Designing a minibinder against an XRE family transcriptional regulator

The target is an XRE family transcriptional regulator from Bacillota, or possibly one domain of it.

Target sequence: MRLPLHLKWSGPREYDLDDPADRRRVYEIVLREGRSEDVRTYIDPGQLLTMWKELVLPANVRAAWRDYFVLKRGIDPEAPRGGV

Starting binder, 88 residues: MSDSENNSAFLTAIVFLLYDIIDELEEAPEDSDELKELLKEFEKYAEELEELARSGSSPSRARRIVKAVLDLFEKYEEIIRKAKAEKS

The site is mostly helical. It includes the target's nonpolar V39, P45, V61, A64 and L71, its aromatic W65 and Y68, and its polar or charged R35, S36, R40, N60, D67 and K72. The starting binder lays helix 1 across this surface, with some contact from helices 2 and 3. All structures and binding outcomes here are computed predictions, not measurements.

Each mutant is made from the current lead, initially the starting binder, and compared with it. Swaps are always in the binder.

1. Q: Would I21T/E24D be a step backward for this binder? A: No, it is predicted to be a step forward. Both positions lie in helix 1, facing target K72. I21 packs against that lysine, whereas threonine hydrogen-bonds to it, and D24 keeps the salt bridge that E24 makes. Polar partners may suit the lysine's charged tip, though neither swap is tested alone. The gain comes despite lost contacts, including the hydrogen bond from binder D20 to target Y68. This mutant becomes the current lead.

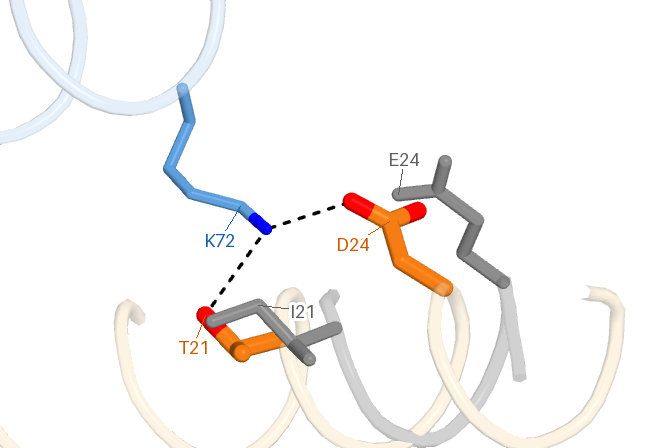
I21T/E24D beside target K72, with old side chains in gray, new ones in orange and target residues in blue. The close-ups each come from a single predicted structure, whose polar contacts are dashed; the description keeps to bonds found in a majority of the models.

2. Q: What effect does D24S/Y76F have on affinity for the target? A: Predicted affinity decreases. Serine reduces the salt bridge with target K72 to a neutral hydrogen bond, and binder T21 loses its own bond to that lysine. Position 76, in helix 3, has no steady target contact with either ring. Losing the negative charge is a plausible cause, although Y76F could act indirectly. The current lead stays.

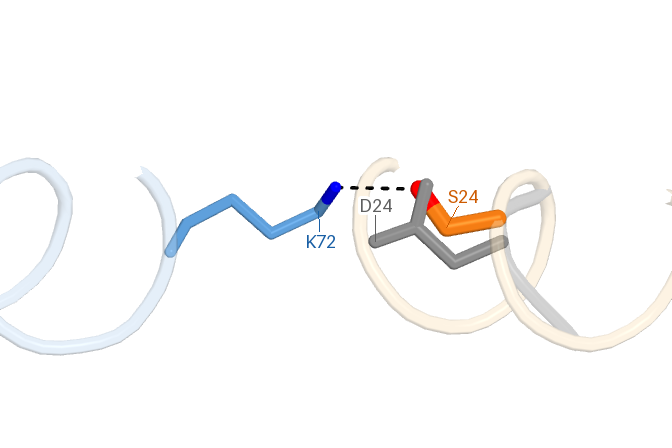
D24S and target K72.

3. Q: In your view, does L17Y/T21V make the binder stick better? A: No, it makes predicted binding far worse. In the current lead, L17 in helix 1 rests against target Y68 and K72, and T21 hydrogen-bonds to K72. Valine cannot make that bond, and tyrosine adds a rigid ring with a polar tip. The mutant has no reliable modelled placement, so the cause is unresolved. Both swaps are dropped.

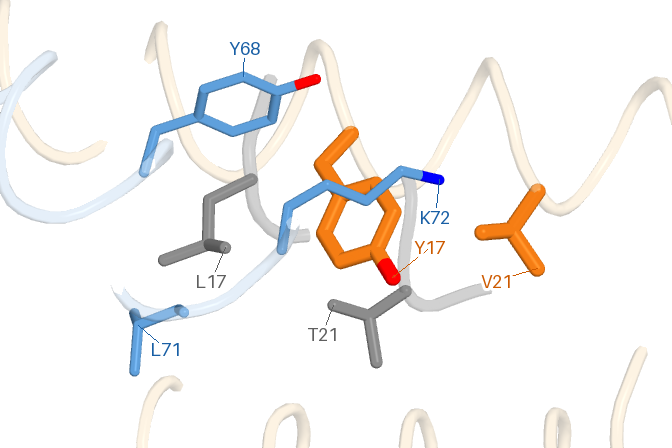
L17Y/T21V with target Y68, L71 and K72.

4. Q: Does the V15I/L17W mutant hold on to the target more tightly? A: Seemingly yes, according to the prediction. Tryptophan keeps leucine's contacts with target Y68 and K72 and extends to D67 and L71. Position 15, also in helix 1, only grazes target S36 before and after. Binder D20 regains its hydrogen bond to target Y68, while T21 loses its bond to K72. The broad indole ring seems the likelier contributor, though the swaps come together. Both enter the current lead.

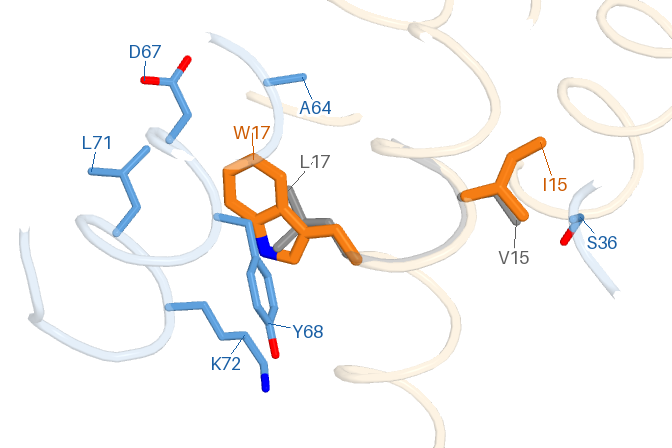
V15I/L17W with target S36, A64, D67, Y68, L71 and K72.

5. Q: What is the verdict on F42L/A53E: tighter, looser or the same? A: Much looser, as modelled. Neither original helix 2 residue contacts the target steadily. L42 stays out of contact, while E53 packs against target R35 and S36 and hydrogen-bonds to the latter. Meanwhile, binder F16 loses target V39, and F10 loses target N60. The glutamate may shift the binder, or the smaller residue at 42 may weaken its fold. The current lead is kept.

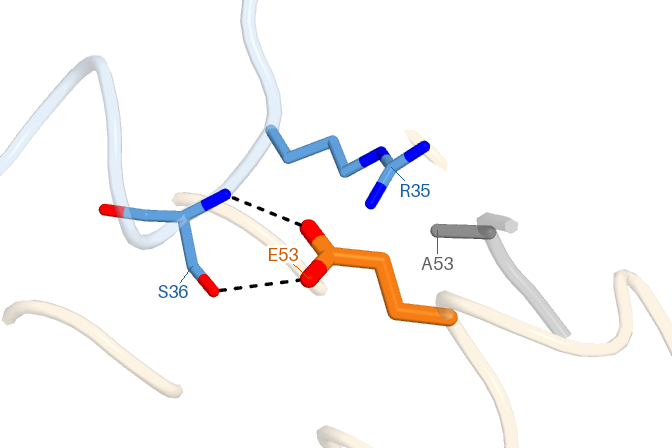
A53E with target R35 and S36.

6. Q: Would A13V/A83I set the binder back? A: Yes, predicted binding worsens. In helix 1, A13 touches target W65, and the larger valine reaches A64 too. Position 83, in helix 3, has no steady target contact either way. Other contacts shift, with binder W17 losing target D67 and E50 gaining a salt bridge to target R40. These mixed changes do not identify a cause, and the mutant is set aside.

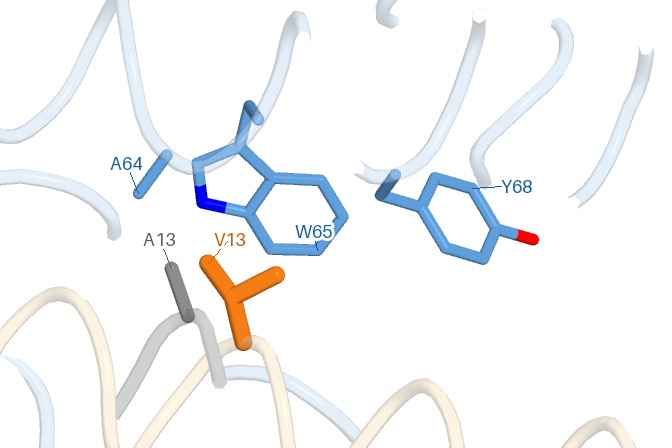
A13V with target A64, W65 and Y68.

7. Q: How does I15L/E50H affect affinity? A: Computed affinity decreases sharply. Leucine packs on target S36, which I15 only brushes. Position 50, in helix 2, barely reaches that serine as either residue. The contacts do not explain the drop. One possibility is that histidine removes a useful negative charge near target R35 and R40. The current lead stands.

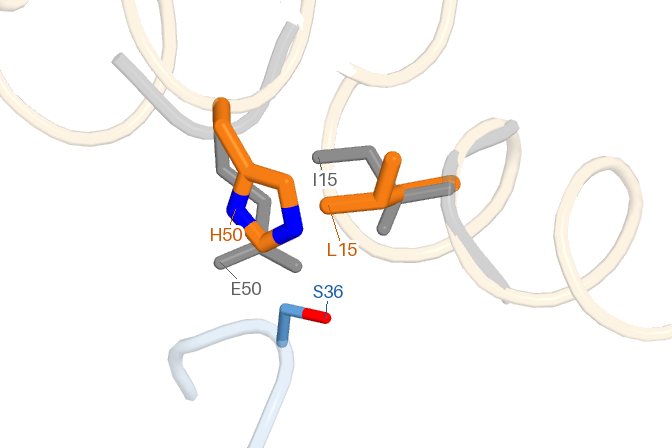
I15L/E50H and target S36.

8. Q: Would you say E5K/I15R makes the binder stick better? A: No, binding is predicted to be much worse. E5, in the loop before helix 1, has no steady target contact, and I15 lies at the margin by target S36. The mutant cannot be placed with confidence. Both swaps add positive charge, which might be repelled by the target's R32, R35 and R40. Neither is kept.

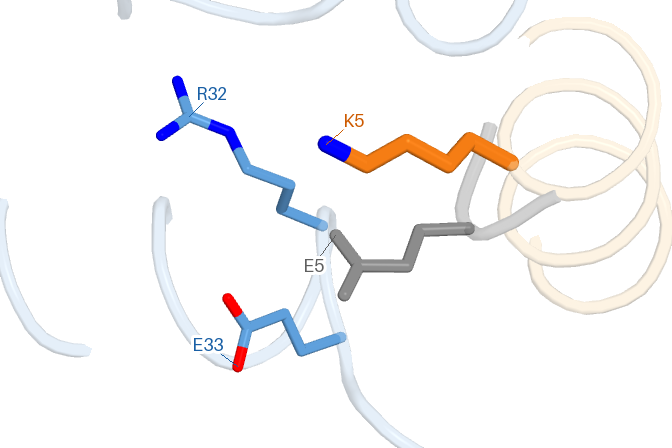
E5K with target R32 and E33, the mutant laid onto the earlier design's pose.

9. Q: Does F16L/E50S give a tighter hold on the target? A: Seemingly not; its modelled grip loosens greatly. In the current lead, F16 in helix 1 sits among target V39, P45, W65 and Y68, while E50 skims S36. No dependable binding arrangement emerges for the mutant. Leucine may be too small to replace the ring in this hydrophobic pocket, though E50S also removes a charge. The current lead remains.

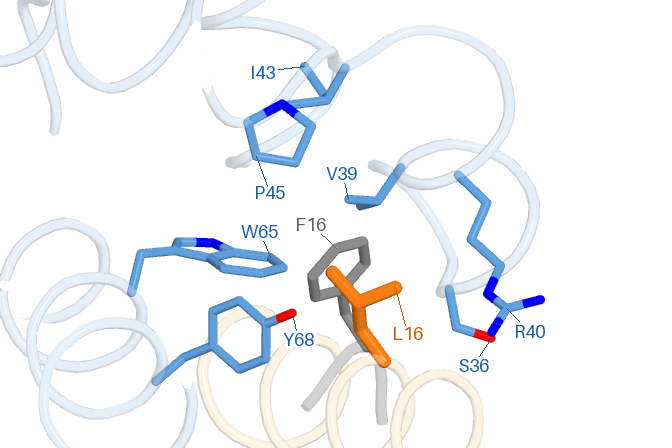
F16L with target S36, V39, R40, I43, P45, W65 and Y68.

10. Q: Is binding tighter, looser or the same with W17G/D20E? A: Looser, by prediction. Glycine gives up tryptophan's broad packing and hardly meets target Y68 and K72. One helical turn along, E20 keeps aspartate's hydrogen bond to target Y68 and salt bridge to R73, but loses the packing on Y68 and the bridge to K72. Either loss could matter, and glycine also tends to destabilize helices. Neither swap carries forward.

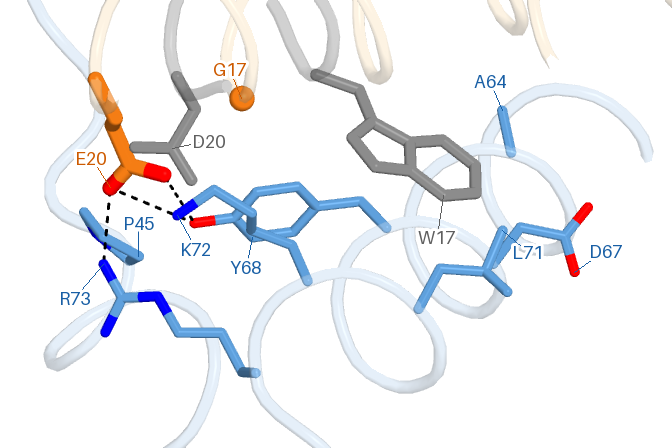
W17G/D20E with target P45, A64, D67, Y68, L71, K72 and R73.

11. Q: Would F16A/Y19I be a step backward? A: Yes, a large one in predicted binding. Alanine removes the ring that fills the pocket beside target W65 and Y68. Isoleucine replaces another helix 1 ring, which lies against target R40. The mutant's position on the target is too uncertain to read new contacts. An emptied pocket would fit the F16L result, but Y19I may share the blame. The current lead is unchanged.

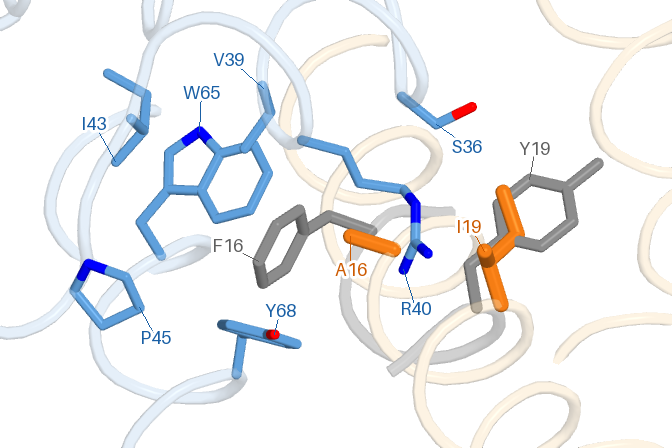
F16A/Y19I with target S36, V39, R40, I43, P45, W65 and Y68.

12. Q: What does F10Y/W17Q do to affinity? A: Predicted affinity falls steeply. Early in helix 1, Y10 packs on target N60 and A64 just as F10 does. Glutamine hydrogen-bonds to the backbone of target A64 and still touches Y68, but gives up D67, L71 and K72. Binder D20 also loses its hold on target Y68. The new bond may be poor compensation for tryptophan's surface, although F10Y could contribute. Both swaps are discarded.

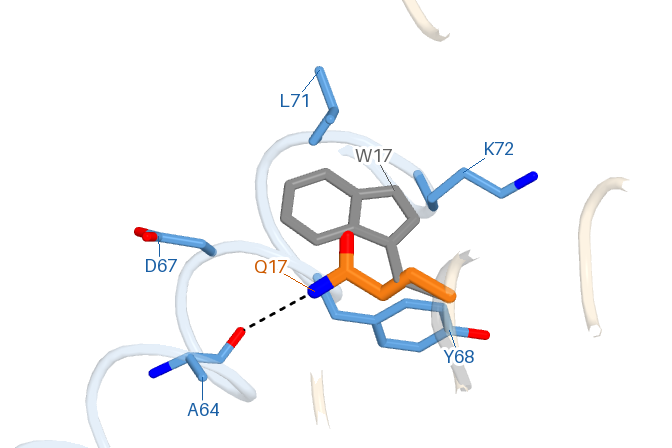
W17Q with target A64, D67, Y68, L71 and K72.

13. Q: Do you expect F10Y/E50Q to make the binder stick better? A: No, computed binding gets worse. Tyrosine again keeps the contacts with target N60 and A64, and glutamine, like glutamate, scarcely touches target S36. With contacts unchanged, the reason is unclear. The added hydroxyl or the lost negative charge could be responsible. The current lead stays.

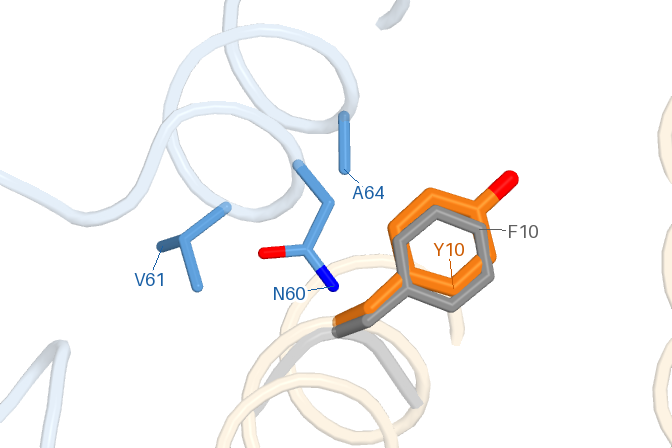
F10Y with target N60, V61 and A64.

14. Q: Does the F10Y/F16R mutant grip the target more tightly? A: Seemingly not; its predicted grip is far weaker. Alongside the hydroxyl at 10, it puts a positive charge where F16 nestles among target V39, P45, W65 and Y68. No trustworthy placement results. Arginine probably suits this nonpolar pocket poorly, especially with target R40 nearby, though its effect is not isolated. The mutant is dropped.

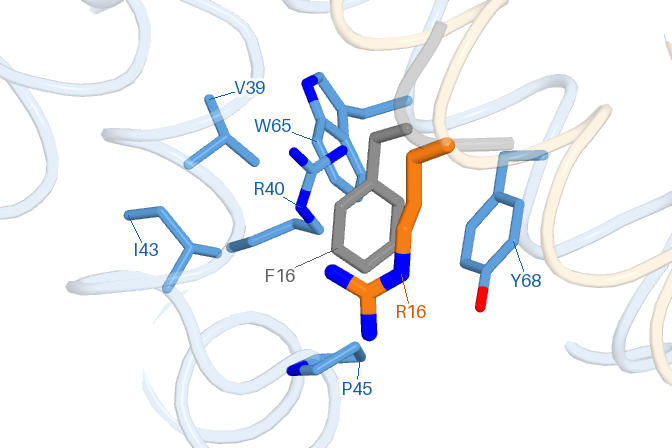
F16R with target V39, R40, I43, P45, W65 and Y68.

15. Q: What is the verdict on A13V/E77H: tighter, looser or the same? A: Tighter, as modelled. Valine again adds target A64 to the contact with W65. In helix 3, E77 only brushes target L71 and K72, whereas histidine packs on both. Binder S4 also gains a backbone hydrogen bond to target N60. A13V/A83I fares worse from the same lead, so the partner swap matters, and histidine's ring plausibly helps cover the leucine. Valine's own effect remains unknown. This mutant becomes the current lead.

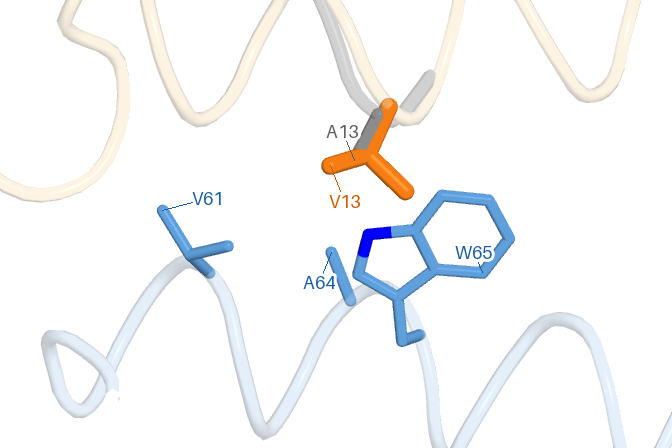
A13V with target V61, A64 and W65.

16. Q: Would W17L/E78R be a step backward? A: Yes, binding is expected to worsen. Leucine keeps target Y68, L71 and K72 but does not reach D67. Position 78, in helix 3, has no steady target contact before or after. Binder V13 gains target Y68, while S4 and F10 lose target N60. The smaller side chain may let helix 1 settle differently. The current lead is retained.

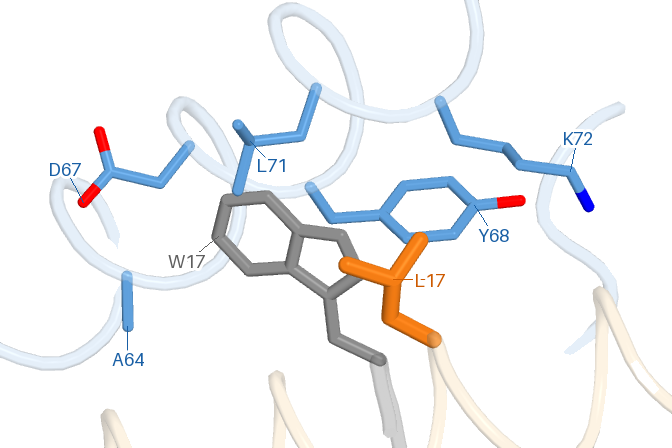
W17L with target A64, D67, Y68, L71 and K72.

17. Q: What is the effect of W17L/E37R on affinity? A: Predicted affinity decreases. Leucine again misses target D67, and position 37, in helix 2, makes no steady target contact as either residue. Binder S4 loses target N60, and F10 loses both N60 and A64. The repeated decline points toward W17L, although both mutants also replace a glutamate with arginine. The current lead stays.

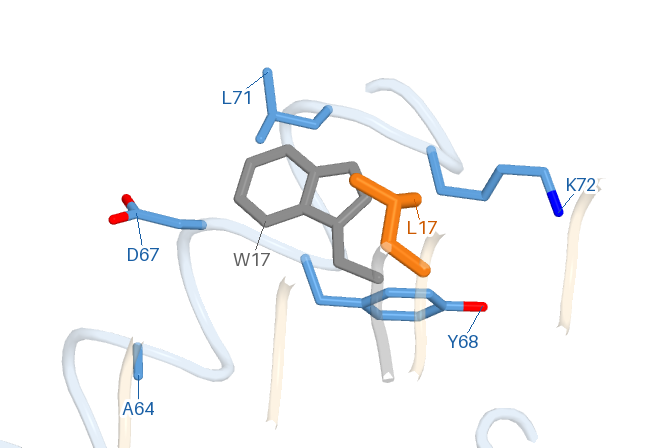
W17L with target A64, D67, Y68, L71 and K72.

The best design overall is mutant 15, carrying A13V/V15I/L17W/I21T/E24D/E77H. It is predicted to bind far better than the starting binder, with a confidently modelled interface.

Final sequence: MSDSENNSAFLTVIIFWLYDTIDDLEEAPEDSDELKELLKEFEKYAEELEELARSGSSPSRARRIVKAVLDLFEKYHEIIRKAKAEKS

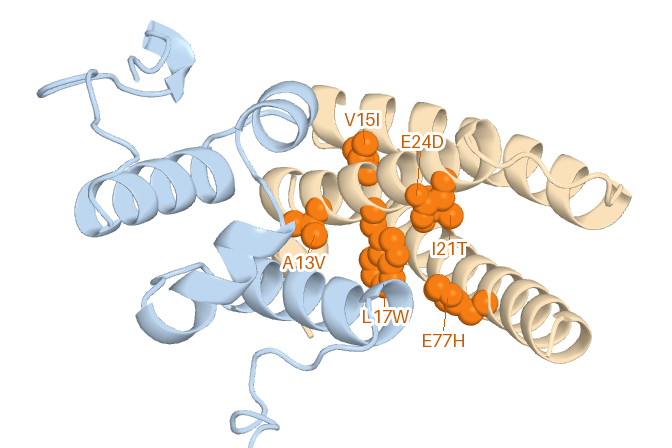
The whole final complex, with the target pale blue, the binder pale orange and side chains that differ from the start as orange spheres.

What does this target want? The predictions favor a helix with large hydrophobic side chains at its center: F16 in the pocket formed by target V39, P45, W65 and Y68, and W17 across target D67, Y68, L71 and K72. Around them, the favored design places F10 on target N60 and A64, a compact V13 on A64 and W65, and Y19 against R40.

At the edges, the predictions favor acidic D20 and D24 facing target K72, with D20 also hydrogen-bonding to Y68. Binder I15 and E50 meet target S36, H77 packs on target L71 and K72, and the opening loop hydrogen-bonds to target N60.

They disfavor mutants that shrink or charge position 16, put leucine, glycine or glutamine in place of W17, carry tyrosine at 10, remove the acid at 24 or 50, or add lysine or arginine. Extra contacts alone do not ensure a predicted gain. Because every mutant pairs swaps, these preferences are inferences, best supported where a position gives the same result with different partners.